# Designing a minibinder for a DUF2642 protein

This site on a DUF2642 domain-containing protein from Paenibacillaceae mixes oily side chains with charged ones and polar backbone groups. How can a small protein bury the oily surface without depriving the polar groups of partners?

Target sequence: MNFSQALAAFIGRKIEAFLTNQFVQGTLLGVGDGFFTVQVPNPSYTSPTIQVTVFIQNVEFVRILAA

Starting 87-residue minibinder: SFIRRALRRLAELFREMGPEATVDEEGNYYFRIVDPETGAIYLFYASVGSTAREIYEAFERLVRQRVTLPPEKVEKTRRFLEEAVAQ

A model of the two together, with the target as the first chain:
């Protein structure tokens, strides 16, 4: 089992990705080869969420929140 | 400040429980820790080709830059990570 496979078990969960210089929080949408995607809330009343692509090489750690 | 709290919690869990370390087929290391109080799961990862020293330095940067710890506790955590990676 590799990191991507371990992370994929949590698709649909709320996660926090801690990158070297930034932080991404949202719902884990999917996991690809060397990256994963997160649905991030948009603070605007009129806009939907946005999808952020996170490259695993830039991640220091990921926290998967309890249900 | 919540980032600092999360890092502090990770450091506490790392020292108390130790992470579960795994090497994948490509030689990447990842560590998994479960917080028993909240059920949160911490996954962290060293890049392909990382040595024990590189992983230790990345962890030390994470801890020292984000959470202040006594040098004694940092050293204990460093030794634990090096043993986990060396397996």
């Amino acid at each position: 089992m590799n990191f991507s496979q371990a992370l994929a078990a949590f698709i649909g969960r709320k996660i926090e990705a801690f990158l070297t210089n930034q932080f991404v929080q949202g719902t884990l949408l999917g996991v690809g080869d060397g990256f994963f995607t997160v649905q991030v809330p948009n603070p605007s009343y009129t806009s939907p969420t946005i999808q952020v692509t996170v490259f695993i090489q830039n991640v220091e750690f990921v926290r998967i929140l309890a249900a | 400040s919540f980032i600092r709290r999360a890092l502090r919690r990770l450091a506490e869990l790392f020292r108390e429980m130790g992470p579960e370390a795994t090497v994948d087929e490509e030689g990447n290391y990842y560590f998994r820790i479960v917080d028993p109080e909240t059920g949160a799961i911490y996954l962290f990862y060293a890049s392909v080709g990382s040595t024990a020293r590189e992983i230790y330095e990345a962890f030390e940067r994470l801890v020292r830059q984000r959470v202040t710890l006594p040098p004694e506790k940092v050293e204990k955590t460093r030794r634990f990570l090096e043993e986990a990676v060396a397996q």

Every structure and binding outcome here comes from computation, not experiment. Each trial alters the template, meaning the best design so far.

## Trial 1

Q: Does Y42Q+F44R improve the binder's affinity?

A: No, predicted affinity drops, and the template stays. Two aromatic residues in binder strand 3 become polar, but neither design has a reliable placement on the target, so contacts cannot explain the drop.

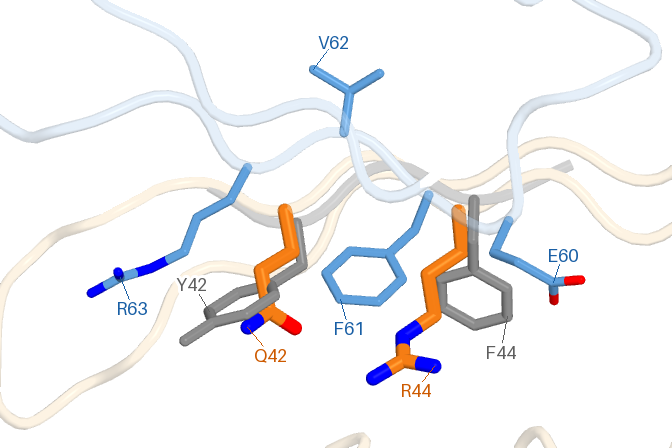
Y42Q+F44R near target Glu60, Phe61, Val62 and Arg63, with old side chains gray, new ones orange and target residues blue. Throughout, dashed lines are the polar contacts of just the one model drawn; the discussion ignores those that don't recur across predictions.

## Trial 2

Q: How would R66M change the interaction?

A: It is predicted to strengthen it greatly, and this variant becomes the template. Replacing a charged loop arginine with neutral methionine gives the binder a well-defined placement. Yet Met66 makes no consistent target contact, so the benefit may be indirect.

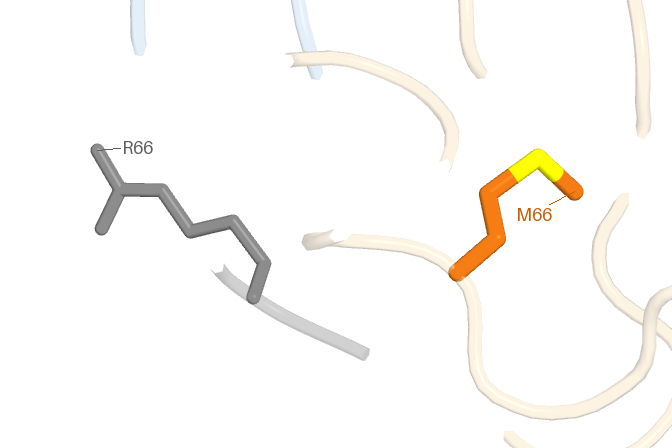
R66M, with the old binder overlaid on the new pose and no target residue close enough to draw.

## Trial 3

Q: How does A52M+P70D look for binding?

A: Promising: modelled binding improves, and both substitutions join the template. Neither position 52 in helix 2 nor position 70 in a loop steadily touches the target, before or after. Binder Arg61 stops packing against target Glu60 and Phe61. These contacts leave the gain unexplained.

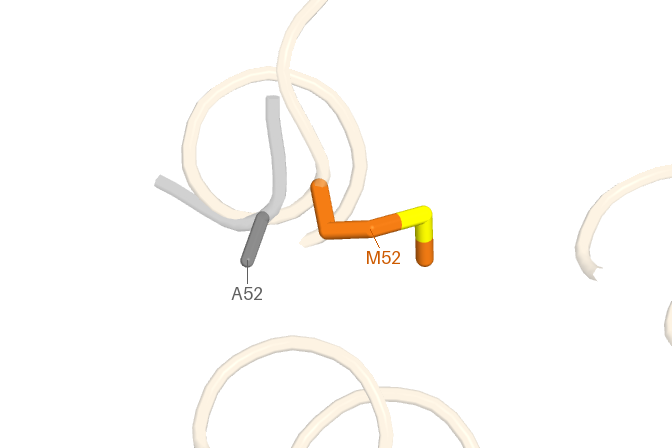
A52M, with no target residue close enough to draw.

## Trial 4

Q: Is Y45F likely to make the binder stickier?

A: No, it is predicted to be far less sticky, so Tyr45 stays. This strand 3 residue rests against target Phe3 and Ile56 and forms a backbone hydrogen bond with target Glu60. Phenylalanine lacks only the hydroxyl, yet the binder loses its defined placement. The hydroxyl appears important, though the contacts do not show why.

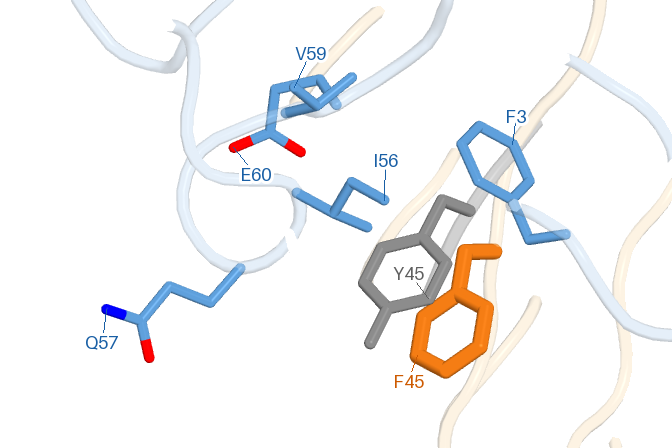
Y45F near target Phe3, Ile56 and Glu60.

## Trial 5

Q: Would R61E make the binder better?

A: Probably not; it looks far worse in the prediction and is discarded. Arg61, in binder helix 2, forms a salt bridge with target Glu60. The variant has no reliable placement, plausibly because reversing the charge turns attraction into repulsion.

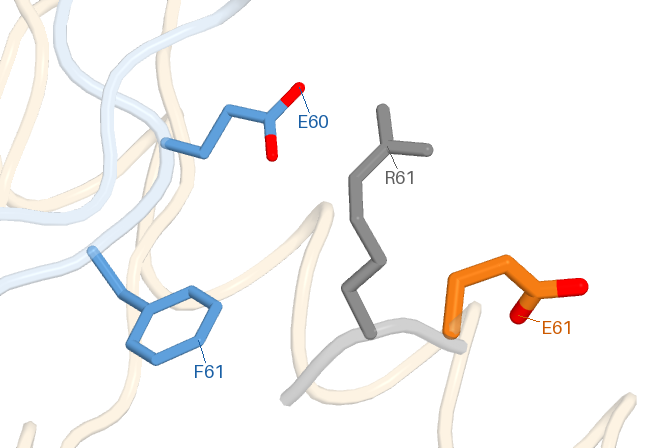
R61E overlaid on the earlier pose, near target Glu60 and Phe61.

## Trial 6

Q: Does L62W lose or gain affinity relative to the template?

A: It loses much predicted affinity, so Leu62 stays. This helix 2 leucine lies against target Phe61, whereas the tryptophan variant finds no convincing fit. Both residues are hydrophobic, which suggests that the larger ring lacks room.

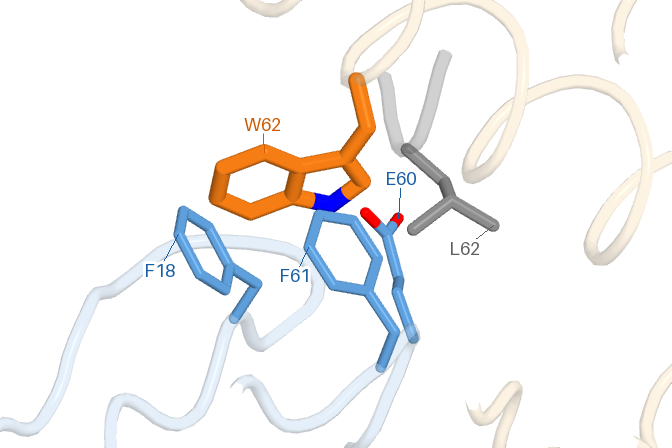
L62W overlaid on the earlier pose, near target Phe18, Glu60 and Phe61.

## Trial 7

Q: Does A58P improve affinity?

A: No, computed affinity drops sharply, and Ala58 is kept. Both residues contact target Glu60, and binder Arg61 even regains packing against target Phe61. The cost probably lies within helix 2, since proline cannot donate a helical backbone hydrogen bond.

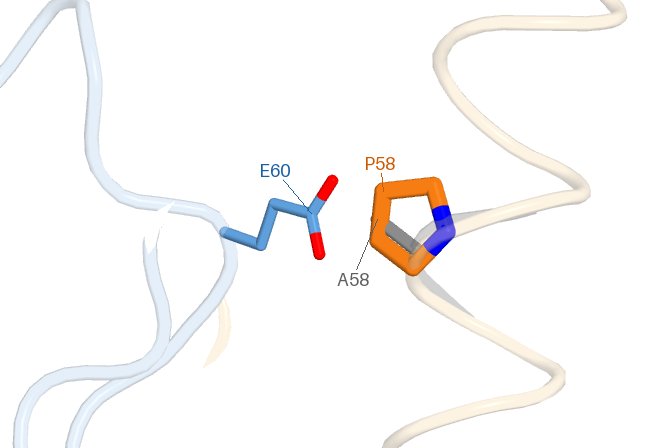
A58P near target Glu60.

## Trial 8

Q: How would G39I+Y42Q change the interaction?

A: It is predicted to weaken it greatly, and the template stands. In binder strand 3, Gly39 only grazes target Ala66, while Tyr42 packs against target Phe61 and Arg63 and hydrogen-bonds to the latter. The variant has no dependable placement. Losing tyrosine's ring is a plausible cause, but added bulk at position 39 could also contribute.

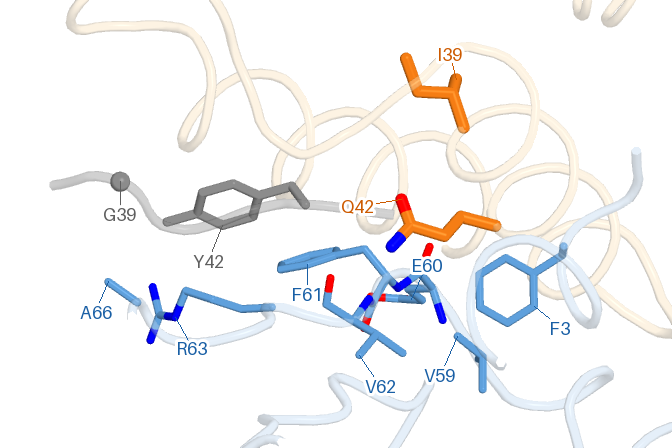
G39I+Y42Q overlaid on the earlier pose, near target Phe61, Arg63 and Ala66.

## Trial 9

Q: How does F44K look for binding?

A: Poor; modelled binding deteriorates badly, so Phe44 stays. Its ring, on strand 3, meets that of target Phe61. With lysine the binder cannot be placed reliably, probably because a flexible, charged chain is a poor partner for this nonpolar surface.

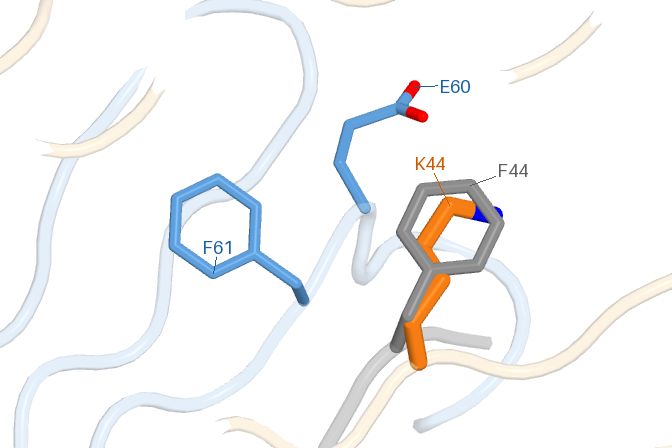
F44K near target Glu60 and Phe61.

## Trial 10

Q: Is A40Q+Y45M likely to make the binder stickier?

A: No, it is expected to be much less sticky and is dropped. Gln40 keeps alanine's contact with target Arg63 and adds Leu65. Met45 keeps target Phe3 but loses Ile56 and the backbone bond to Glu60. The binder shifts, bringing its N-terminal end onto target Phe18 and Phe23 and breaking its Arg61 salt bridge. The new contacts apparently do not repay the losses.

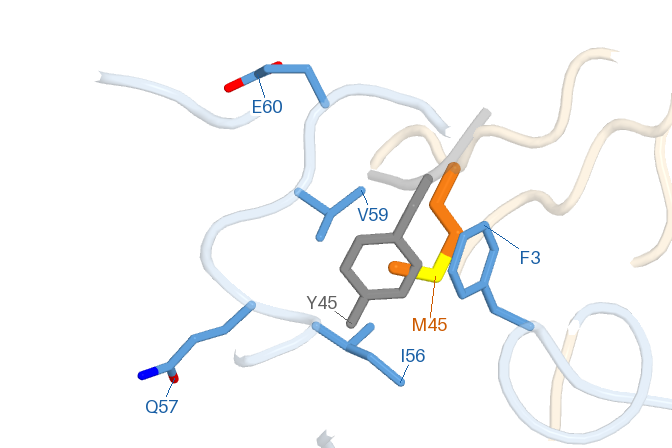
Y45M near target Phe3, Ile56 and Glu60.

## Trial 11

Q: Would Y30V+Y45L make the binder better?

A: Probably not; predicted binding is far worse, and the template is unchanged. Tyr30, in binder strand 2, covers target Met1, Asn2, Phe3 and Ala6, whereas valine reaches only Asn2 and Phe3. Leu45 keeps target Phe3 but loses Ile56 and the backbone bond to Glu60. The binder again shifts and gives up its salt bridge. This trial alone cannot apportion the blame.

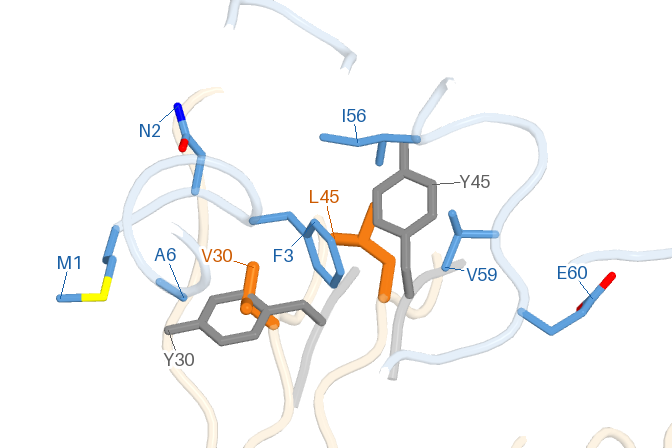
Y30V+Y45L near target Asn2, Phe3, Ile56 and Glu60.

## Trial 12

Q: Does Y30L+L62I lose or gain affinity?

A: It loses a great deal of computed affinity and is set aside. Of tyrosine's target contacts, Leu30 retains only Phe3, while Ile62 still meets target Phe61. Elsewhere, binder Ala40 leaves target Arg63, and binder Tyr45 loses target Ile56 and its backbone bond to Glu60. The pair seems to disturb how strand 3 sits.

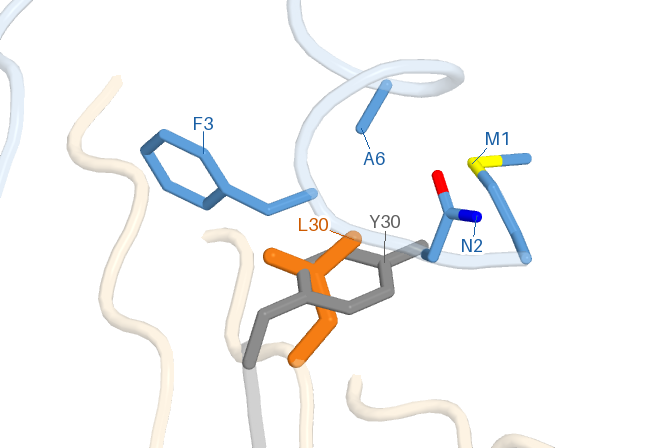
Y30L near target Met1, Asn2, Phe3 and Ala6.

## Trial 13

Q: Does F44D improve affinity?

A: No, predicted affinity falls steeply, and Phe44 is retained. Aspartate removes the ring that meets target Phe61, leaving no trustworthy placement. Since either charge fares badly here, lost nonpolar packing is a likelier explanation than repulsion from target Glu60 alone.

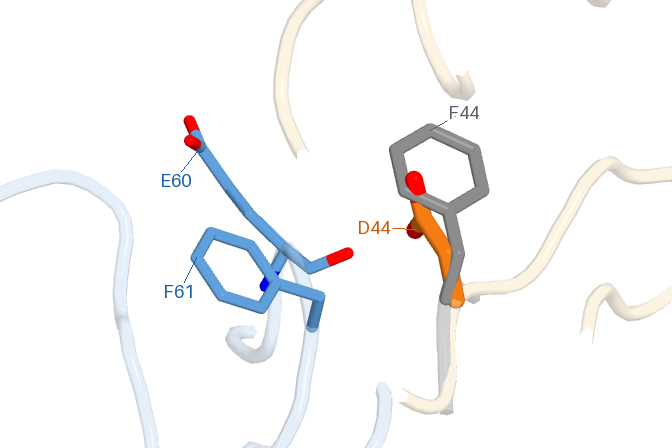
F44D near target Glu60 and Phe61.

## Trial 14

Q: How would Y30V change the interaction?

A: It is predicted to strengthen it, and Val30 enters the template. Valine keeps target Phe3 but gives up Met1, Asn2 and Ala6. Binder Thr22 gains a hydrogen bond to the backbone of target Met1, perhaps because the compact valine, well suited to a strand, leaves room. This implicates Y45L in the loss in trial 11.

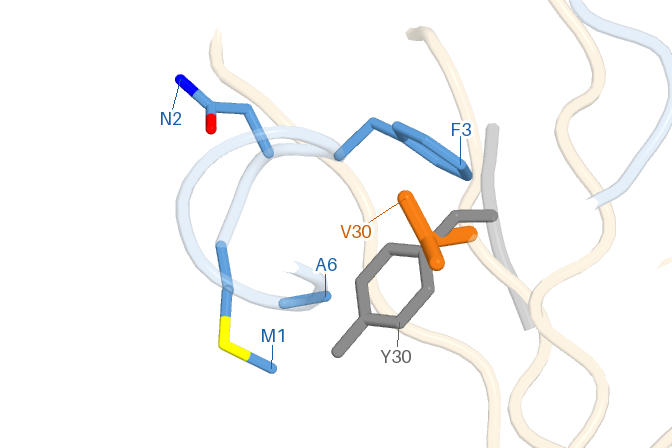
Y30V near target Met1, Asn2, Phe3 and Ala6.

## Trial 15

Q: How does F44G+L62S look for binding?

A: Poor; modelled binding deteriorates severely, and neither substitution is kept. Both original side chains press against target Phe61, while their small replacements only brush the target. The binder shifts: its Leu43 leaves target Phe10 and Ile64, and its Tyr45 loses the backbone bond. Packing around Phe61 may therefore help hold the whole strand in place.

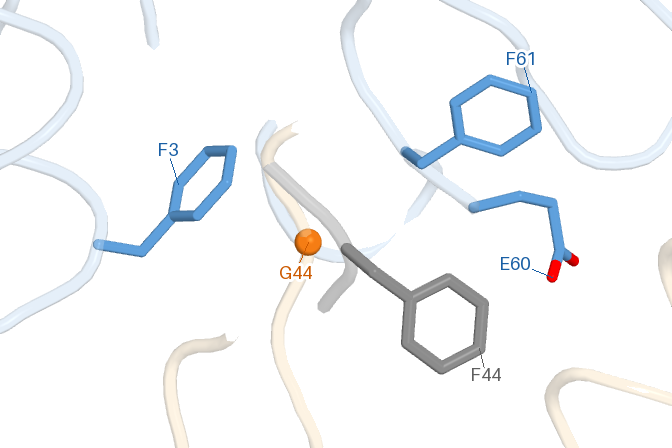
F44G near target Phe3, Glu60 and Phe61.

## Trial 16

Q: Is D24L+V30L likely to make the binder stickier?

A: No, it is computed to be far less sticky, so the template stays. Leu24 in strand 1 and Leu30 keep the existing contacts with target Asn2 and Phe3, respectively. However, binder Thr22 loses its hydrogen bond, and binder Leu43 leaves target Ala6 and Phe10. Added bulk may push the surfaces apart, though neither substitution is tested alone.

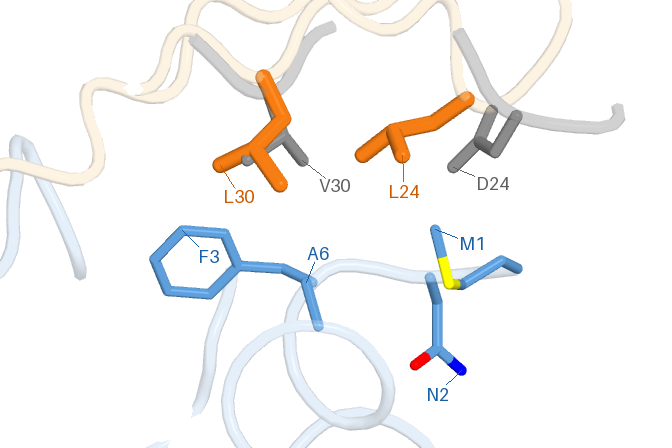
D24L+V30L near target Met1, Asn2, Phe3 and Ala6.

## Trial 17

Q: Would A40G+A58D make the binder better?

A: Probably not; predicted binding is much worse, and both alanines stay. Gly40 trades packing against target Arg63 for glancing contact with Ile64 and Ala66. Asp58 loses alanine's contact with target Glu60, possibly through charge repulsion. The binder shifts, losing both the backbone bond and the salt bridge to Glu60. Either substitution could be responsible.

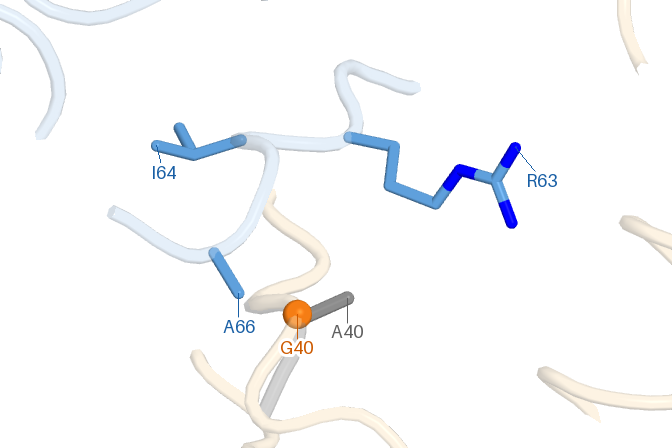
A40G near target Arg63, Ile64 and Ala66.

## What the predictions favor

The best design, R66M+A52M+P70D+Y30V, has a confidently modelled interface and far better predicted binding than the start.

Final sequence: SFIRRALRRLAELFREMGPEATVDEEGNYVFRIVDPETGAIYLFYASVGSTMREIYEAFERLVRQMVTLDPEKVEKTRRFLEEAVAQ

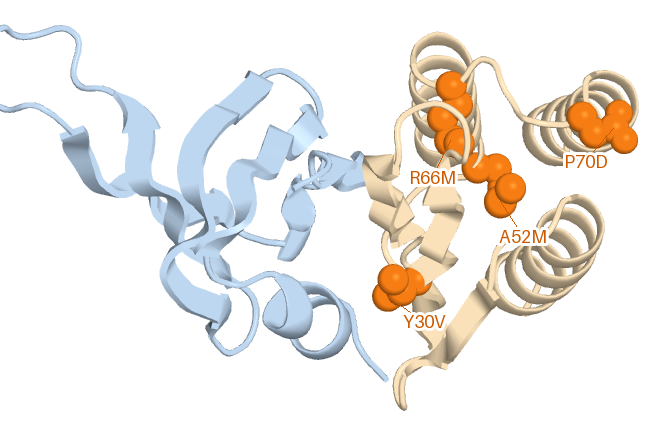
The final complex, with the target pale blue, the binder pale orange and side chains that differ from the start as orange spheres.

The predictions favor a binder strand paired with the target's own: binder Ile41, Leu43 and Tyr45 form backbone hydrogen bonds with target Ile64, Val62 and Glu60, respectively. Their side chains cover a hydrophobic patch that includes target Phe3 and Phe10. At position 45, even phenylalanine cannot replace tyrosine.

Around target Phe61, the favored binder residues are aromatic Tyr42 and Phe44 and medium-sized, nonpolar Leu62. Binder Tyr42 and Gln65 hydrogen-bond to target Arg63, while the binder's positive Arg61 and small Ala58 meet target Glu60. Near the target's N-terminus, compact valine is preferred to tyrosine at binder position 30.

The predictions argue against charge at binder position 44, an acid at 61, tryptophan at 62, proline at 58, and any new contact gained at the expense of the strand pairing.